# Designing a minibinder against a phage tail protein

The target is a phage tail protein from Acetobacteraceae.

Target sequence: MPNNLYYVIVKAGQDPNKTREIIGWNRIDVPEDVEAILMPSMDDDHWPPMQQDYTPKALEDGKIVSYEPPPYVTPLPMQAQNALQTVQQKATMVAAMGETFGPNMRNYVQILQSIANGSDTTQTHLPTPPENPKQ

Starting binder: SEREEALKEVRQYIFFAKLVEDSYPYPKAQQIFEDTLEQIAELLPYLSSEEREEVKKKLKKIFRIYGSLLEKLEKIFEEFEKNQ

Backbone model:
């Protein structure tokens, strides 16, 4: 086994006597501007990223434990990006039928793009998709 | 051209990764980054050497707190250079 140093990165400013959310996992190159905690007894066989364990974890009493994060709401730009992926699937299907998007769908896409790229920060929710993508 | 289309697609993946960085907590962000890195890796043969280096630099910044992703990134680029 290579001689690795295993670090968990926690949110800054958390109480070390309480459960601390793990936000990153580094074995050698730790950024200078993060709160990194050395895990001296860790190895590759128990290191969650090497086991492809993508479940939430926290640091508690020097141990990596399962963690239930608080409810999470996807930010609107990310919601727009997800909606654009759905639109792309529809575009592929419409094109396979020999057809194209209509002006209502093209306008919908433009609005989604402006939300996703941050050009429009005034919205609180996504526009409603057109019922007929060919109109 | 094939290079220009690949570069456009890679830039879209990098933009998406930056959005994910701001949008999702660990570990969901890390899982998405793994998938994104695999997609970018498939496009590397179509980029110039300068473009590949720019992509690597941008990804290192995004993955800075995800050490396993940094290691995978270095391995992918090393294997690509070896097999040219």

Every structure and outcome here is computed rather than measured, with each effect judged by comparing predicted interfaces.

Design 1. Y24M and Y26V replace two binder tyrosines: Y24 rests on target Y72 and M78, while Y26 lies against target I23 and hydrogen-bonds to W25. Computed binding goes down, so the starting binder remains the baseline. No reliable pose emerges, which suggests that at least one ring helps position the binder.

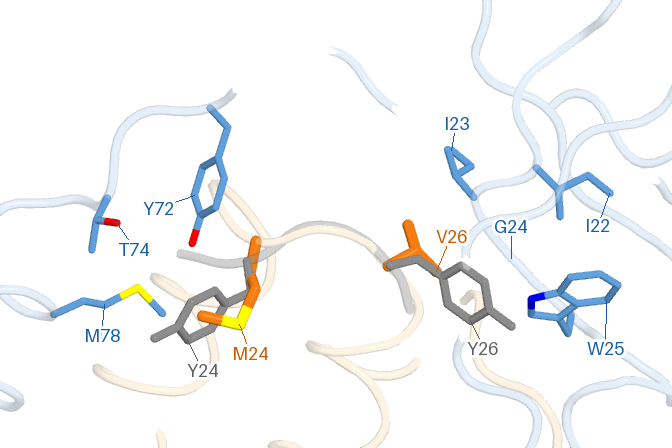
Y24M and Y26V near target I23, W25, Y72 and M78, with old side chains gray, new ones orange and target residues blue. Here and below, any dashes link polar atoms that lie close in one sampled model; the description keeps to bonds found in a majority of the models.

Design 2. F15L, D22H and P25F alter helix 1 and the following loop. F15 touches target A116 and N117, D22 grazes P75, and P25 meets Y72. The set is predicted to impair binding. The binder's placement becomes uncertain, and no single substitution can be blamed.

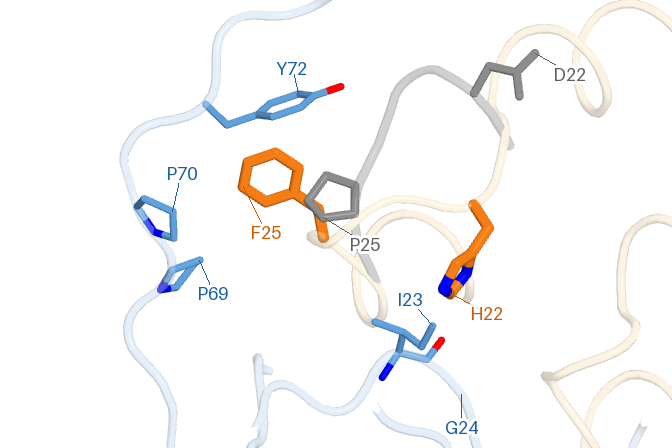
P25F and D22H, overlaid on the earlier pose, near target I23, P69 and Y72.

Design 3. F16Y, P27G and I65L span three patches: F16 contacts target M78, P27 sits on Y54, T55 and P56, and I65 meets I9, I23 and G24. Computed binding goes up, making this the baseline. Y16 adds contact with target Q81 and a hydrogen bond to the A116 backbone, G27 only skims Y54, and L65 keeps a backbone hydrogen bond to W25. The new hydroxyl may help, though its effect is not isolated.

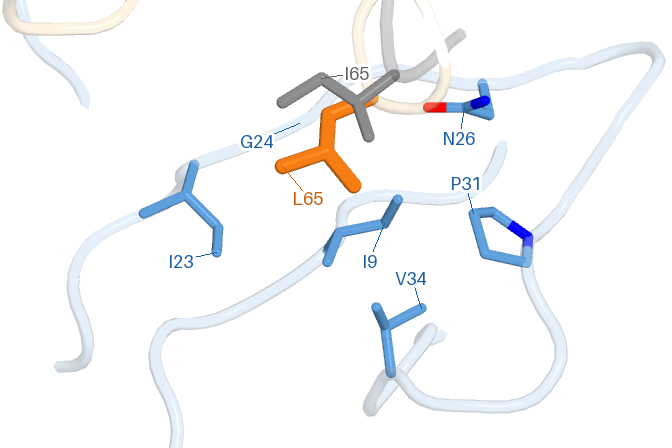
I65L beside target I9, I23 and G24.

Design 4. Next come Q31K, L65Q and G67V. Q31 touches target Y54, L65 sits against I9 and I23, and both L65 and G67 hydrogen-bond to W25, backbone to backbone. Computed binding drops sharply, with no dependable pose. Plausibly, polar glutamine suits the isoleucines poorly, or valine crowds the backbone pairing.

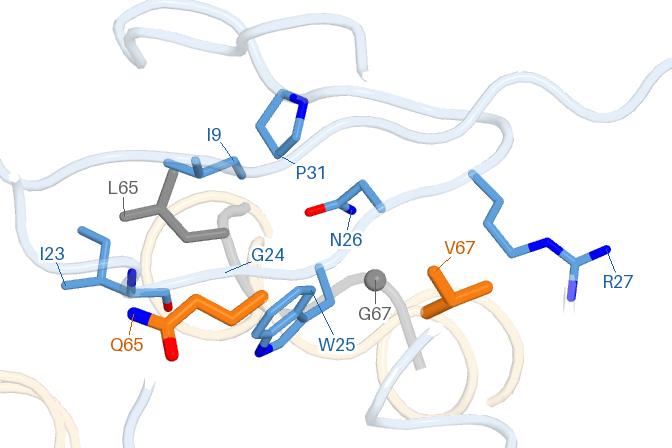
L65Q and G67V near target I9, I23 and W25.

Design 5. F15Q, Y24L and E34F change residues that respectively touch target N117, lie on T74 and P75, and hydrogen-bond to Y54. Together they are predicted to impair binding. Q15 makes no lasting contact, L24 shifts to target Y72, and F34 touches Y54 without the hydrogen bond. Binder Y16 also loses its bond to target A116, so several losses may add up.

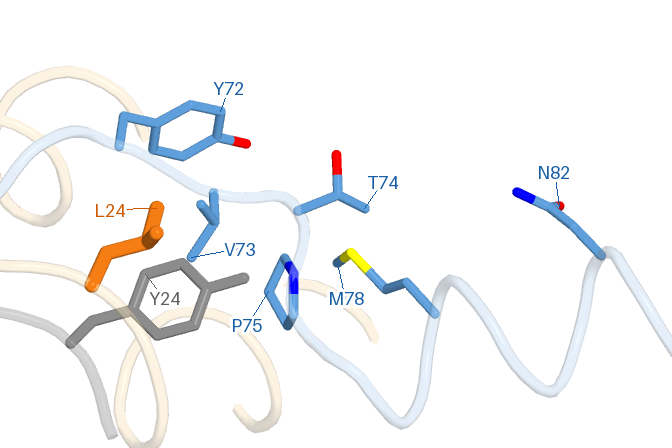
Y24L among target Y72, T74 and P75.

Design 6. L19F enlarges a helix 1 leucine nestled against target P77 and M78. Computed binding falls. The binder has no clear placement, perhaps because a rigid ring cannot fit where leucine does.

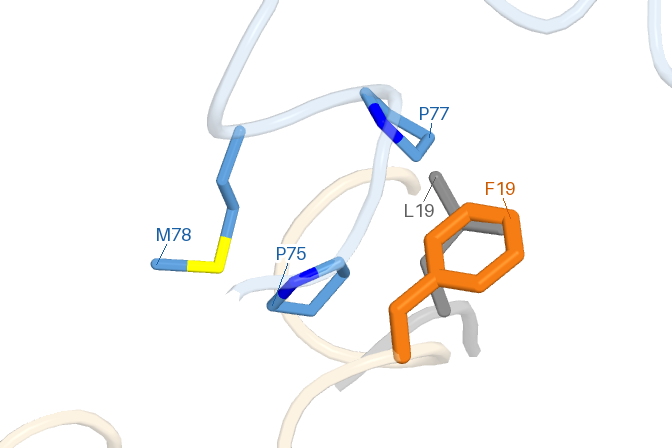
L19F beside target P75, P77 and M78.

Design 7. E71A trims a helix 4 glutamate that forms a salt bridge with target R27 and touches I28. Computed binding is essentially unchanged, and the baseline keeps E71. Alanine makes no steady contact, so those interactions appear dispensable here.

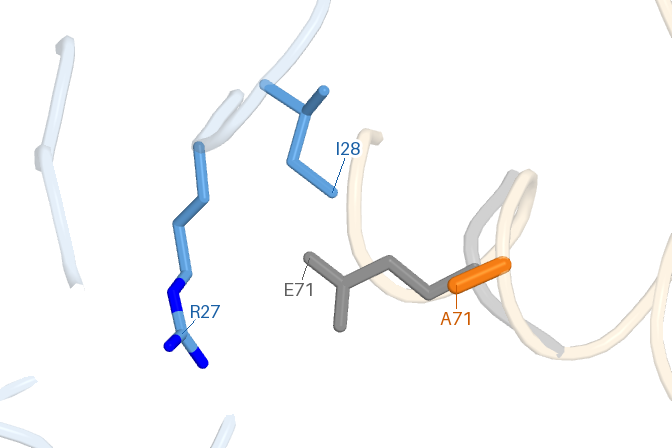
E71A near target R27 and I28.

Design 8. F15E, Y16D and L19F rework helix 1, where F15 meets target N117, Y16 engages M78, Q81 and A116, and L19 touches P77 and M78. The trio is predicted to impair binding. No trustworthy pose results. Burying two acids is probably costly, although L19F is already unfavorable alone.

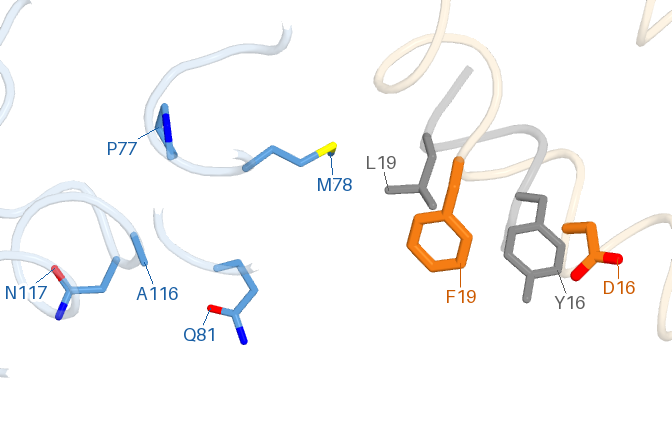
Y16D and L19F near target P77, M78, Q81 and A116.

Design 9. Y26A removes the ring that lies across target I23, G24 and W25 at the start of helix 2. Computed binding rises, and Y26A joins the baseline. Alanine still touches target I23, while binder Q12, P25 and S68 gain contacts with target N117, P56 and P48, respectively. The smaller residue may let the binder settle differently. Valine was also smaller, but came paired with Y24M.

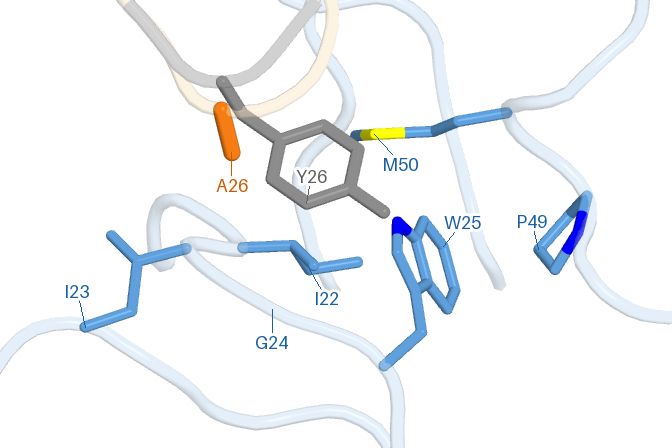
Y26A beside target I23, G24 and W25.

Design 10. F15M, Y66W and L70N arrive together. F15 now rests on target P77 and G118, Y66 brushes I23, W25 and N26, and L70 grazes N26. Computed binding goes down steeply. W66 gains firmer contact with target W25, but M15 and N70 disengage, and binder Q12 loses its hold on target A116 and N117. Loosening helix 1 may outweigh the gain.

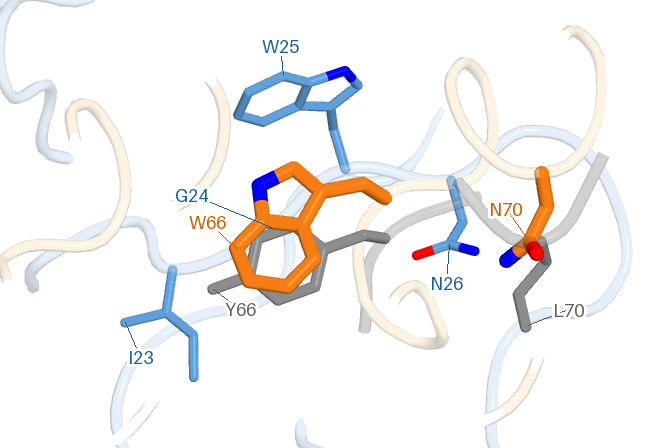
Y66W and L70N near target I23, W25 and N26.

Design 11. G27S adds a side chain where glycine lightly touches target M50, Y54 and T55. This is predicted to impair binding. Serine sits against target Y54 and T55, but binder P25, R64 and S68 lose contacts. Even a little bulk here may prop the surfaces apart.

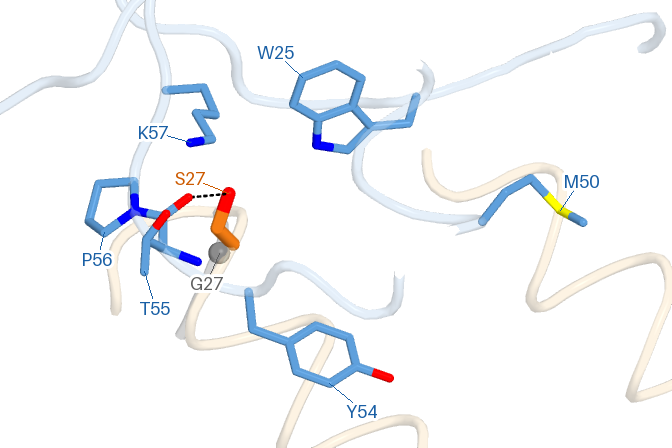
G27S near target M50, Y54 and T55.

Design 12. D35Q changes a helix 2 residue with no stable target contact, and S68D replaces a helix 4 serine touching target P48. Computed binding goes up markedly, and both enter the baseline. D68 forms a salt bridge with target R27 and hydrogen-bonds to W47 and Q51, while binder Q30 gains hydrogen bonds to target W25 and Q51. This polar network is a likely explanation, although Q35, still out of contact, could contribute indirectly.

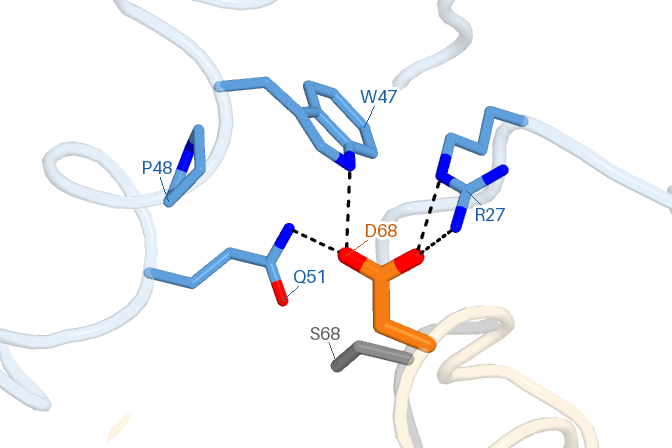
S68D among target R27, W47, P48 and Q51.

Design 13. Q31K and E34R put positive charges on helix 2, where both original residues touch target Y54 and E34 hydrogen-bonds to it. Computed binding declines. K31 stays in contact, but R34 only brushes the target, and binder Q30 loses its hydrogen bonds. The missing polar interactions probably matter.

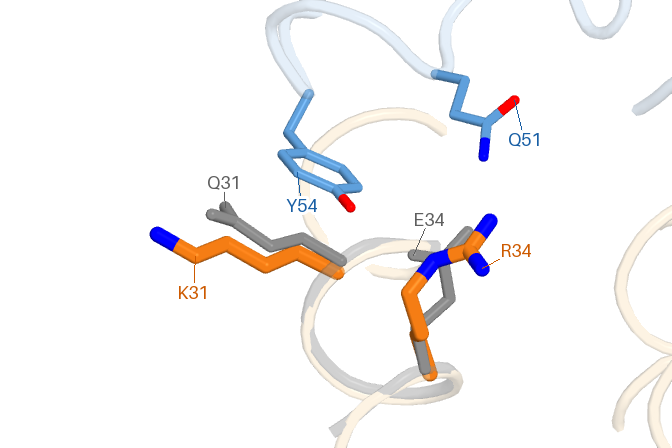
Q31K and E34R beside target Q51 and Y54.

Design 14. P25D replaces the loop proline lying against target P56, P69 and Y72. It is predicted to impair binding severely. Aspartate gains a backbone hydrogen bond to target Y72 but loses P69, while binder Y24 and A26 let go of target T74 and W25. Proline's rigid, nonpolar ring likely organizes this stretch.

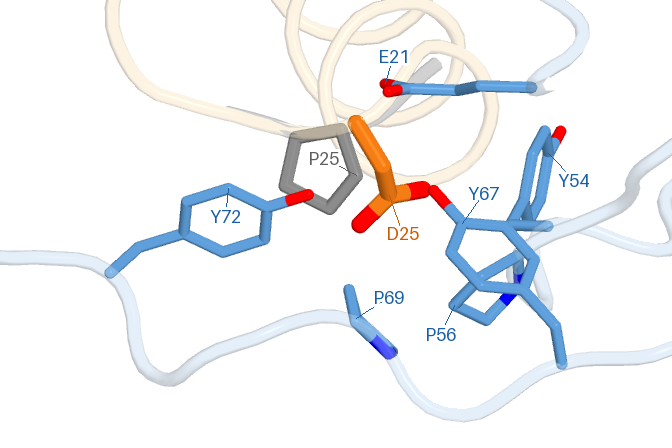
P25D among target P56, P69 and Y72.

Design 15. F15Y adds a hydroxyl to the ring touching target P77, N117 and G118, and A26G removes the methyl touching I23 and W25. Computed binding falls a long way. Y15 loses target N117, G26 makes only glancing contact, and binder Q30 loses its hydrogen bonds. Glycine may be too small or flexible, though either substitution could be responsible.

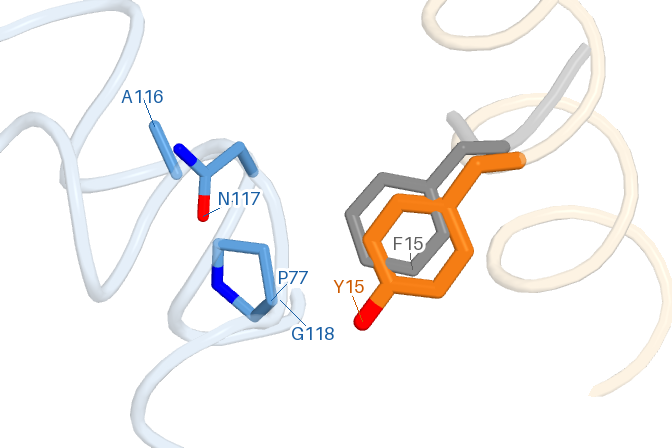
F15Y near target P77, N117 and G118.

Design 16. E71F puts an aromatic ring in place of the glutamate contacting target R27 and I28. A large drop in computed binding follows. F71 finds no steady partner, and binder A26 and Q30 lose contact with target W25. Since alanine was tolerated, the lost salt bridge alone is an unlikely cause. The ring may be disruptive, or the position may matter more with D68 present.

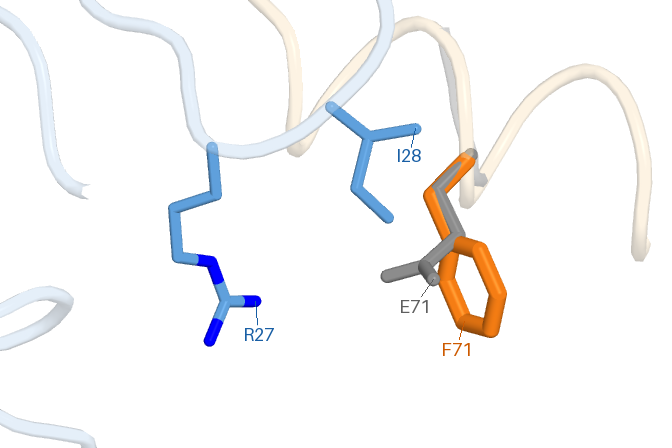
E71F beside target R27 and I28.

The best binder is design 12, carrying F16Y, Y26A, P27G, D35Q, I65L and S68D. Its interface is confidently modelled, and its predicted binding is far better than the starting binder's.

Final binder: SEREEALKEVRQYIFYAKLVEDSYPAGKAQQIFEQTLEQIAELLPYLSSEEREEVKKKLKKIFRLYGDLLEKLEKIFEEFEKNQ

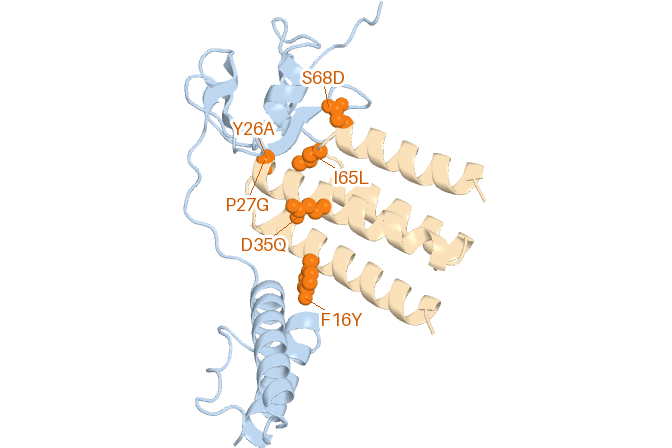
The final complex, with the target pale blue, the binder pale orange and the substituted side chains as orange spheres.

Against this target, the predictions favor a largely hydrophobic helix 1 face, with F15, Y16 and L19 around target P77 and M78 and the Y16 hydroxyl reaching the A116 backbone. Binder Y24 and P25 cover the area around target Y72, followed by small residues: alanine at 26 and glycine at 27. Binder L65 and G67 pair with the backbone of target W25. Polar partners complete the site, with binder D68 facing target R27, W47 and Q51, Q30 bridging W25 and Q51, and E34 bonding to Y54.

Single substitutions argue against phenylalanine at binder position 19 or 71, aspartate at 25 and serine at 27. Less directly, the combined ones caution against replacing F15 or Y24, placing acids on the helix 1 face, adding positive charges near target Y54, and introducing polarity at 65 or bulk at 67.